Side-chain replacements in a minibinder against a cis-CaaD-like tautomerase

The binder covers a surface made mostly of strands and loops on a tautomerase cis-CaaD-like domain-containing protein from Aspergillaceae, where exposed hydrophobic side chains lie among polar and charged ones. All structures and outcomes here are computed predictions, not experimental measurements.

Target sequence: MKSQRNKPRLLLALYARPKYPESYHYALLITPKITAVQNTKSLRAIKYHVKNTIENIKDRISQPWRFERVVIDDINPEPWLLAGVVIGKVVSQEHVERVFGETPVYQVDDPDKDKALTFDCRSWVVDAVERLQKSDVVSSLLGWETLERRAVEYVEGKKRMGRWNAGQDTSVKLRVPIIDWVTESEITT

Starting binder, 94 residues: SREVDLDLSPEEFRELAQQLEDRYEVKARTLTDPEWEALSPNYDVLHFELRNKRTGAISDADIGSVPDGEAIVRIIFSDGDRALADILDEFENR

Structure prediction before any mutation:
Amino acid sequence: MKSQRNKPRLLLALYARPKYPESYHYALLITPKITAVQNTKSLRAIKYHVKNTIENIKDRISQPWRFERVVIDDINPEPWLLAGVVIGKVVSQEHVERVFGETPVYQVDDPDKDKALTFDCRSWVVDAVERLQKSDVVSSLLGWETLERRAVEYVEGKKRMGRWNAGQDTSVKLRVPIIDWVTESEITT
Amino acid sequence: SREVDLDLSPEEFRELAQQLEDRYEVKARTLTDPEWEALSPNYDVLHFELRNKRTGAISDADIGSVPDGEAIVRIIFSDGDRALADILDEFENR
């Protein structure tokens, strides 16, 4: 069998950062195949990222970097999510998730200071994508520099058009913009 | 009592947390607060009880945070807790 129809999609997802509008929080999503004509259905995803939100550890206030895998019933109301970019088709979800679990997470006090001081949500995603590129578990995956540039350009274009201006039109249920860089076509506007 | 609300960068929050832990025993509590529960889809929300190491006075801190983003903090404490007043006045004046 040469191909499997309707493979899950791997997306690069860019989230707004409340205090830093010129930069983004990065995550990876696995979704079912996305159809351009659906305008009322939820889109379920599994989100993979690292976060440094505040945590209680042994009665201490901590901000540890930690991997999170979370099922999202519908990405459209997902807080802060600006856009998704389809970057590949998932051949084996089990193997992709193994790669994510094996991708290192560093802390500010780790002995490898080059890693510890530069580690963040973006560097984890870069590392995870590069690890996926070395395997056959995601098809059509481009190099990271190209993927990131195109994703950022897509979000910046939408921002220039006023897509996320605060409180402008609440009468319309907005969907998360999605573009497919394998086909170079926008799926959801 | 006195309430102080802060909106801090990750670096500012780390500084606040260190100053709090220097002078207060910090213990996470599970509390139901509708105002803070409403933040949960947008923020990871925690509640801490702060016990003044010198006096034993109890205060409350509600904290919401997002990845690579702000920490929003609400601390409610006795008007007579000079340590919290001094710490929080510094952050309010930044």

The binder's first helix and several of its strands meet the stretch from target K51 to Q63, while its loops reach target R17, H25 and W80. Residues belong to the binder unless marked as the target's. Each variant is made from, and compared with, the incumbent, meaning the best design so far.

(1) Against the target, the form with P41→I and F48→L is predicted to perform worse than the starting design, which remains the incumbent. F48, in the third strand, rests against target N56 and I61, whereas leucine reaches only the latter. Loop position 41 makes marginal contact with either side chain. The binder shifts, and D7 loses its salt bridge to target K19. Removing the broad aromatic ring is a plausible cause, although neither replacement is tested alone.

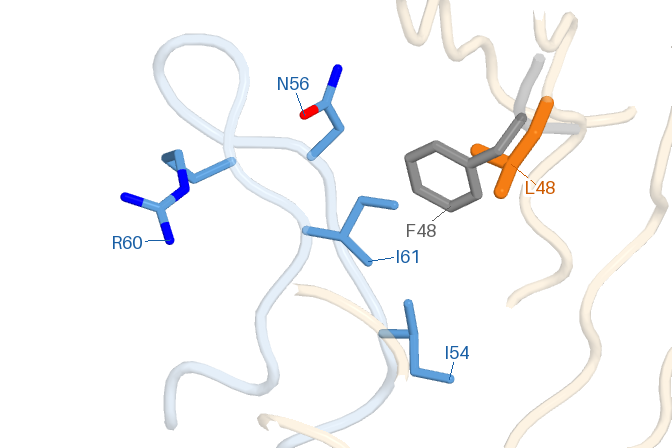
F48→L with target I54, N56, R60 and I61; close-ups show the old side chain in gray, the new in orange and target residues in blue. Here and below, any dashes link polar atoms that lie close in one sampled model; the discussion ignores those that don't recur across predictions.

(2) D44→I produces much weaker predicted binding and is discarded. In the third strand, D44 forms a salt bridge with target K51 and a hydrogen bond with target T53. Isoleucine still touches the threonine, but its hydrocarbon side chain can make neither polar interaction, which probably explains the loss. The backbone of N42 also gives up its hydrogen bond to target W80.

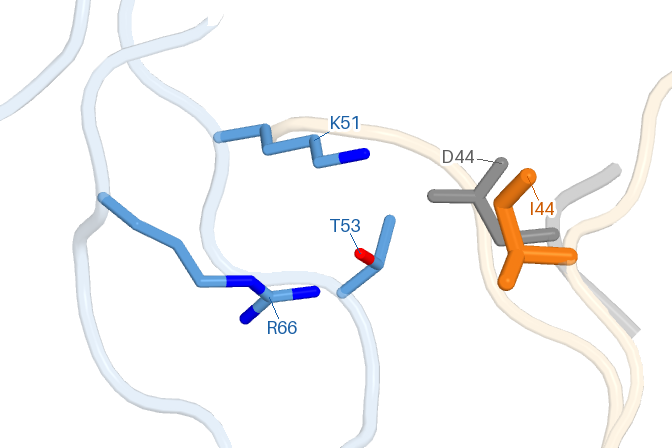
D44→I with target K51, T53 and R66.

(3) For D44→H with P67→Y, the computed verdict is strongly destabilizing for binding, and the incumbent stays. Histidine hydrogen-bonds to the backbone of target I54 but lacks the salt bridge to target K51. At loop position 67, tyrosine trades contact with target T53 for target H49, and the binder shifts. Loss of the acid may be enough to explain this, so the tyrosine's own effect is unknown.

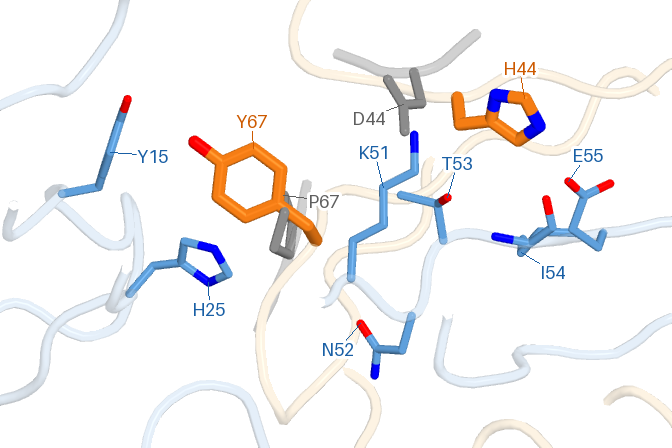
P67→Y and D44→H with target H25, K51, T53, I54 and nearby residues.

(4) The L46→H variant is expected to lose affinity and is not kept. L46, in the third strand, lies against target I54 and E55. Histidine keeps the isoleucine contact and hydrogen-bonds to its backbone, but leaves the glutamate. The new bond may not repay the cost of partly burying a polar ring.

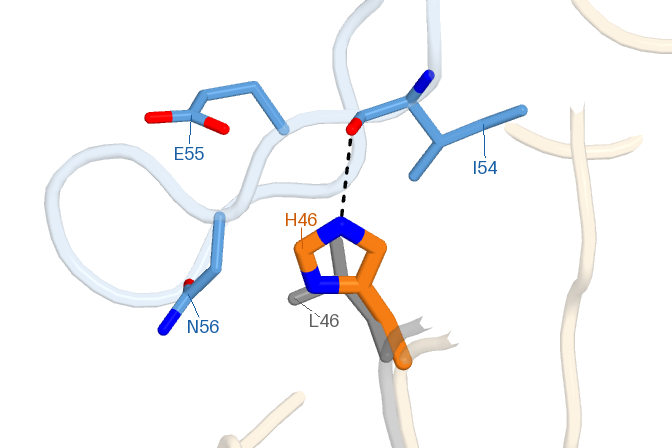
L46→H with target I54, E55 and N56.

(5) The L46→V form is predicted to perform better than the incumbent and takes its place. Valine retains only the contact with target I54. Elsewhere, E21 settles against target I61 and V66 against target W80, while A28 parts from target N56. Both histidine and valine lose target E55, so their difference more likely reflects the fit of a small, nonpolar, β-branched residue, a type well suited to strands.

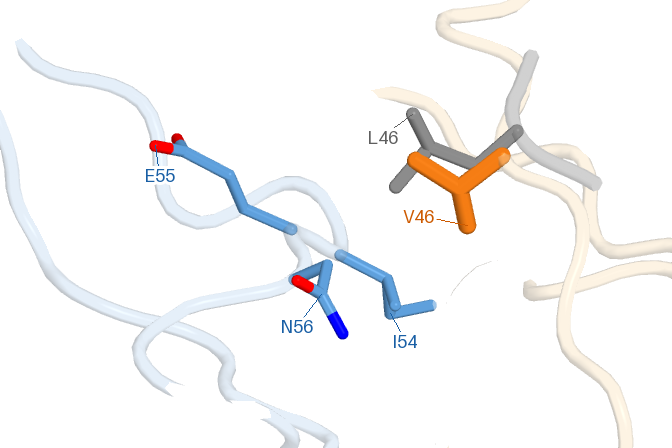
L46→V with target I54, E55 and N56.

(6) P10→A leaves modelled binding essentially unaltered, and the incumbent is retained. P10, in the first helix, leans on target Y20, which alanine only grazes, while P41 gains contact with target P79. The contact between P10 and the tyrosine appears to matter little.

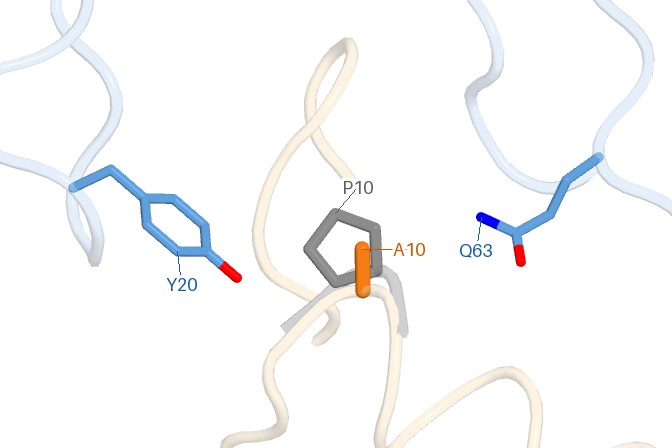
P10→A with target Y20 and Q63.

(7) For E21→N with D44→E, the predicted verdict is stabilizing for binding, and both are carried forward. In the first helix, asparagine gives up the salt bridge to target R60 but preserves the hydrogen bond to the backbone of target I61. Glutamate at 44 keeps the aspartate's polar interactions and also lays its longer chain against target K51. R14, L20 and V26 gain contacts with target V108, I61 and D59, respectively. The benefit cannot be assigned to either replacement alone.

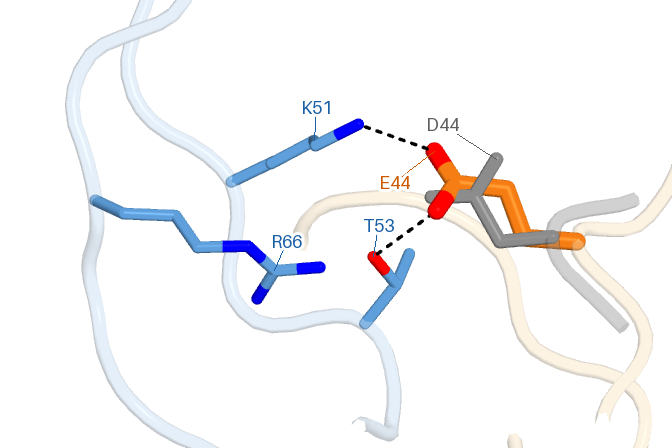
D44→E with target K51, T53 and R66.

(8) The variant with P10→A and F13→M is expected to gain affinity and becomes the incumbent. Position 10 is peripheral before and after. In the same helix, flexible methionine keeps the phenylalanine's contact with target I54 but not with target I61. P67 gains a backbone-to-backbone hydrogen bond with target N52, while D68 exchanges backbone bonds to target R17 and N52 for a bond to target H25. The earlier neutrality of P10→A hints at a role for methionine, but that test used a different incumbent, and the contacts offer no clear explanation.

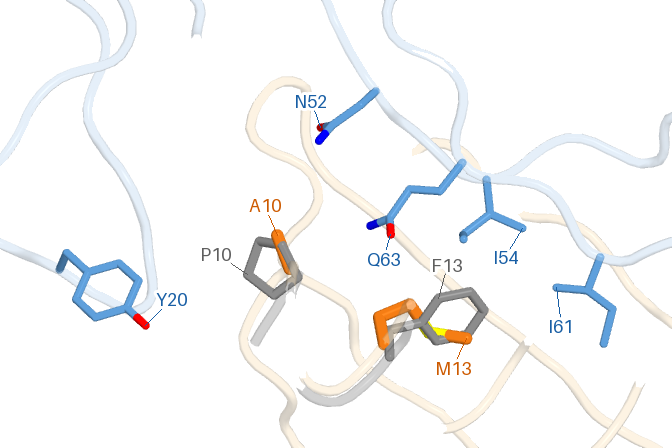
F13→M and P10→A with target Y20, N52, I54, I61 and Q63.

(9) The form with N21→A and E44→R is predicted to perform far worse than the incumbent and is dropped. Alanine loses the hydrogen bond to the backbone of target I61. In the incumbent, E44 pairs with both target K51 and R66; arginine abandons them for target E55 and the backbone of target I54. Placing a positive charge beside basic residues is probably costly, and the loss at 21 may add to it.

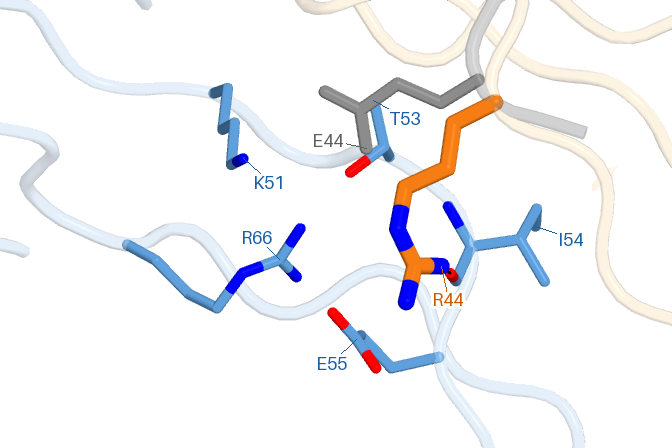
E44→R with target K51, T53, I54, E55 and R66.

(10) Together, Y43→Q and E70→D produce weaker predicted binding, so neither is kept. The loop residue Y43 lies against target W80, whereas glutamine finds no lasting partner. In the fifth strand, the shorter acid at 70 hydrogen-bonds to target Y20 but loses the salt bridge to target R17 and the contact with target K19. Either the missing aromatic contact or the reduced reach could be responsible.

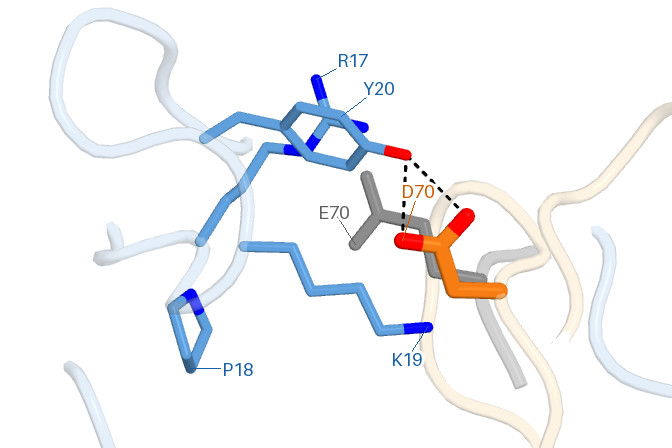
E70→D with target R17, P18, K19 and Y20.

(11) E44→R with L50→P is computed to be strongly destabilizing for binding, and the incumbent stands. This time arginine makes no persistent contact to offset the glutamate's lost salt bridges. L50 only brushes target I61, and proline has no stable contact. Because proline lacks a backbone amide hydrogen, it may also disturb the third strand, an effect not separable here from the charge reversal.

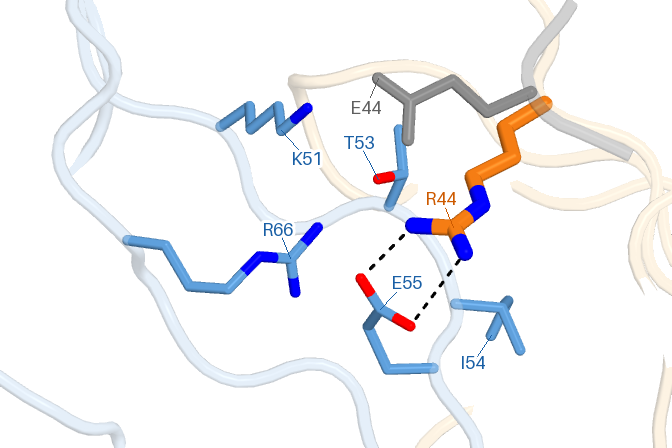
E44→R with target K51, T53, I54, E55 and R66.

(12) The variant with N21→S and E70→S is expected to keep about the incumbent's affinity and is not adopted. Serine at 21 preserves the hydrogen bond to the backbone of target I61. Serine at 70 still touches target K19 but loses target R17 and Y20, while D22 gains a salt bridge to target R60. The salt bridge from 70 thus seems dispensable, or at least replaceable.

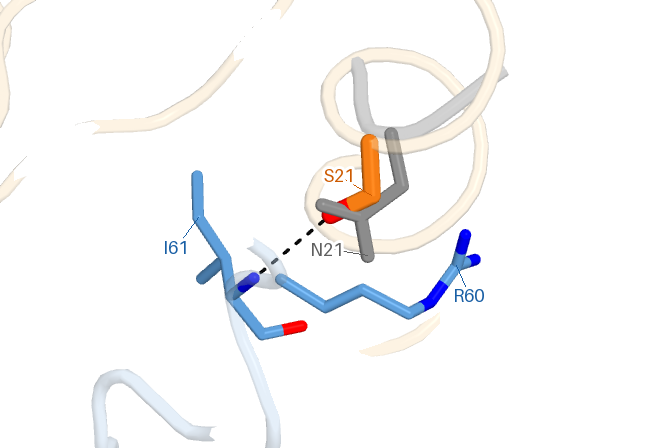
N21→S with target R60 and I61.

(13) The form with R14→W and D68→Y is predicted to perform on a par with the incumbent, which stays. From the first helix, tryptophan adds target Q63 and D109 to the arginine's contact with target V108. At loop position 68, tyrosine remains against target R17 and H25, without the aspartate's salt bridge and hydrogen bond. Broader packing may offset the polar losses, or both replacements may matter little.

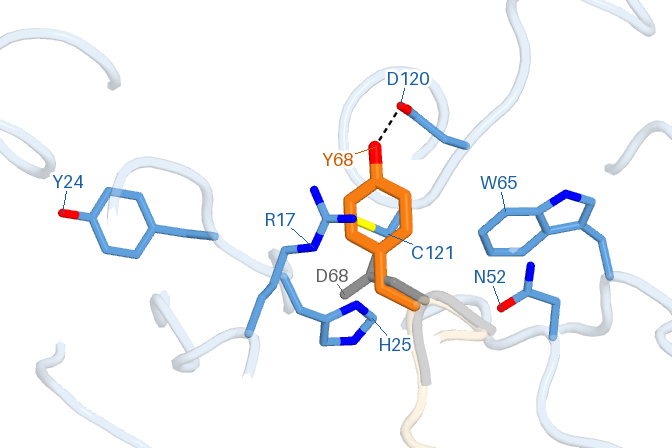
D68→Y with target R17, H25, N52, W65, C121 and nearby residues.

(14) A10→N produces no appreciable change in modelled binding and is not carried forward. Alanine scarcely reaches target Q63, whereas asparagine hydrogen-bonds to target N52 and Q63. At the rim of an interface, such bonds may merely replace equally good ones to water.

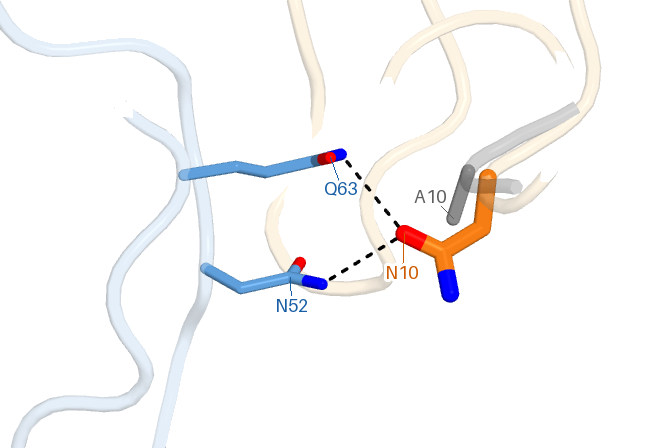
A10→N with target N52 and Q63.

(15) For S9→V with E44→Q, the computed verdict is strongly destabilizing for binding, and both are rejected. Loop position 9 stays at the fringe of target K19 and Y20. Glutamine, nearly the shape of glutamate, hydrogen-bonds to target K51 and T53 but cannot form salt bridges. Target W80 also loses its contact with Y43 and its hydrogen bond with N42. The result suggests that the charge at 44 matters, though valine may contribute.

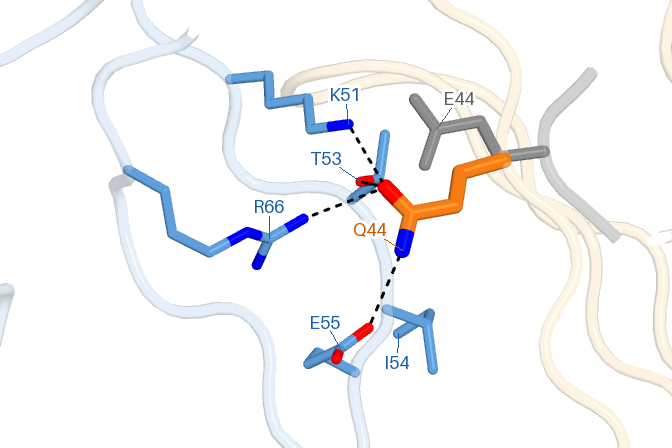
E44→Q with target K51, T53, I54, E55 and R66.

(16) The V26→K variant is expected to lose a great deal of affinity and is set aside. V26, in the second strand, sits against target D59 and I61. With lysine, the binder cannot be placed reliably on the target, so its new contacts are unknown. A long, charged side chain presumably disrupts the nonpolar packing around target I61, despite the nearby aspartate.

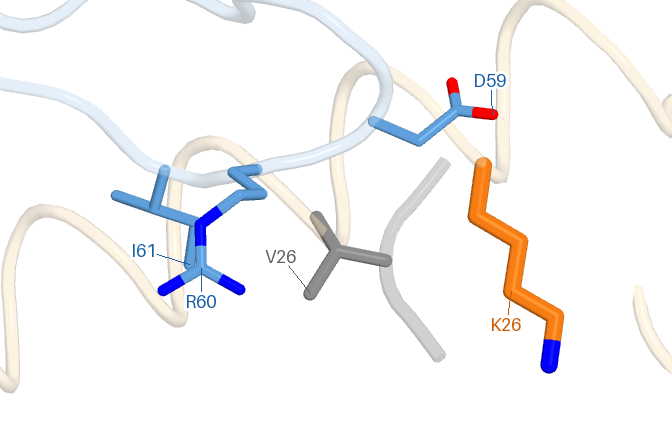
V26→K, laid onto the incumbent's pose, with target D59, R60 and I61.

(17) The form with L20→A and L50→F is predicted to perform far worse than the incumbent, which is retained. Alanine largely withdraws the first helix's L20 contact from target I61, while phenylalanine reaches that residue from the third strand. R14, V66 and P67 lose contacts with target V108, P18 and H49, respectively. Bulk added on one side apparently does not replace bulk removed from the other, and either change could also strain the binder's core.

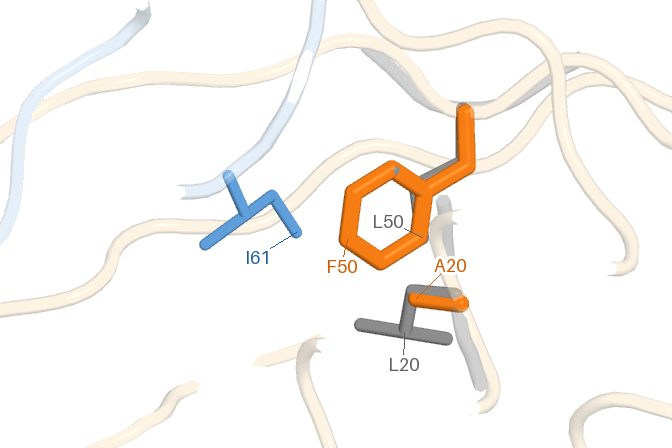
L20→A and L50→F with target I61.

The best design overall is variant 8, which carries P10→A, F13→M, E21→N, D44→E and L46→V. It is predicted to bind far better than the starting design, and its interface is modelled with confidence.

Final sequence: SREVDLDLSAEEMRELAQQLNDRYEVKARTLTDPEWEALSPNYEVVHFELRNKRTGAISDADIGSVPDGEAIVRIIFSDGDRALADILDEFENR

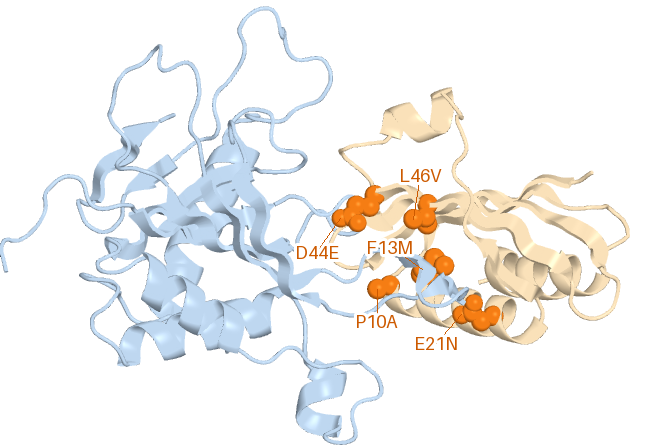
The whole final complex, with the target in pale blue, the binder in pale orange and side chains that differ from the start as orange spheres.

The predictions most consistently favor an acid at binder position 44, facing target K51, T53 and R66. The best design uses glutamate. Every variant with a neutral or positive residue there fares far worse and also loses the hydrogen bond from N42 to target W80, although only isoleucine is tested alone.

They also favor nonpolar side chains around target I54 and I61, supplied by M13, A17, L20, V26, V46, F48 and I63. Valine is preferred to leucine at 46, and leucine to histidine. Paired replacements give more tentative support to aromatic residues at 48 and at 43, the latter beside target W80, and to a polar residue at 21, such as asparagine or serine, that can hydrogen-bond to the backbone of target I61. Residues 65 to 70 extend the interface toward target R17 and H25, but positions 68 and 70, like 10 and 14, accept some quite different side chains in the combinations tried.

The predictions argue against removing the negative charge at 44, introducing lysine at 26 or histidine at 46, and shifting bulk from 20 to 50. Extra hydrogen bonds from the rim position 10 bring no predicted gain.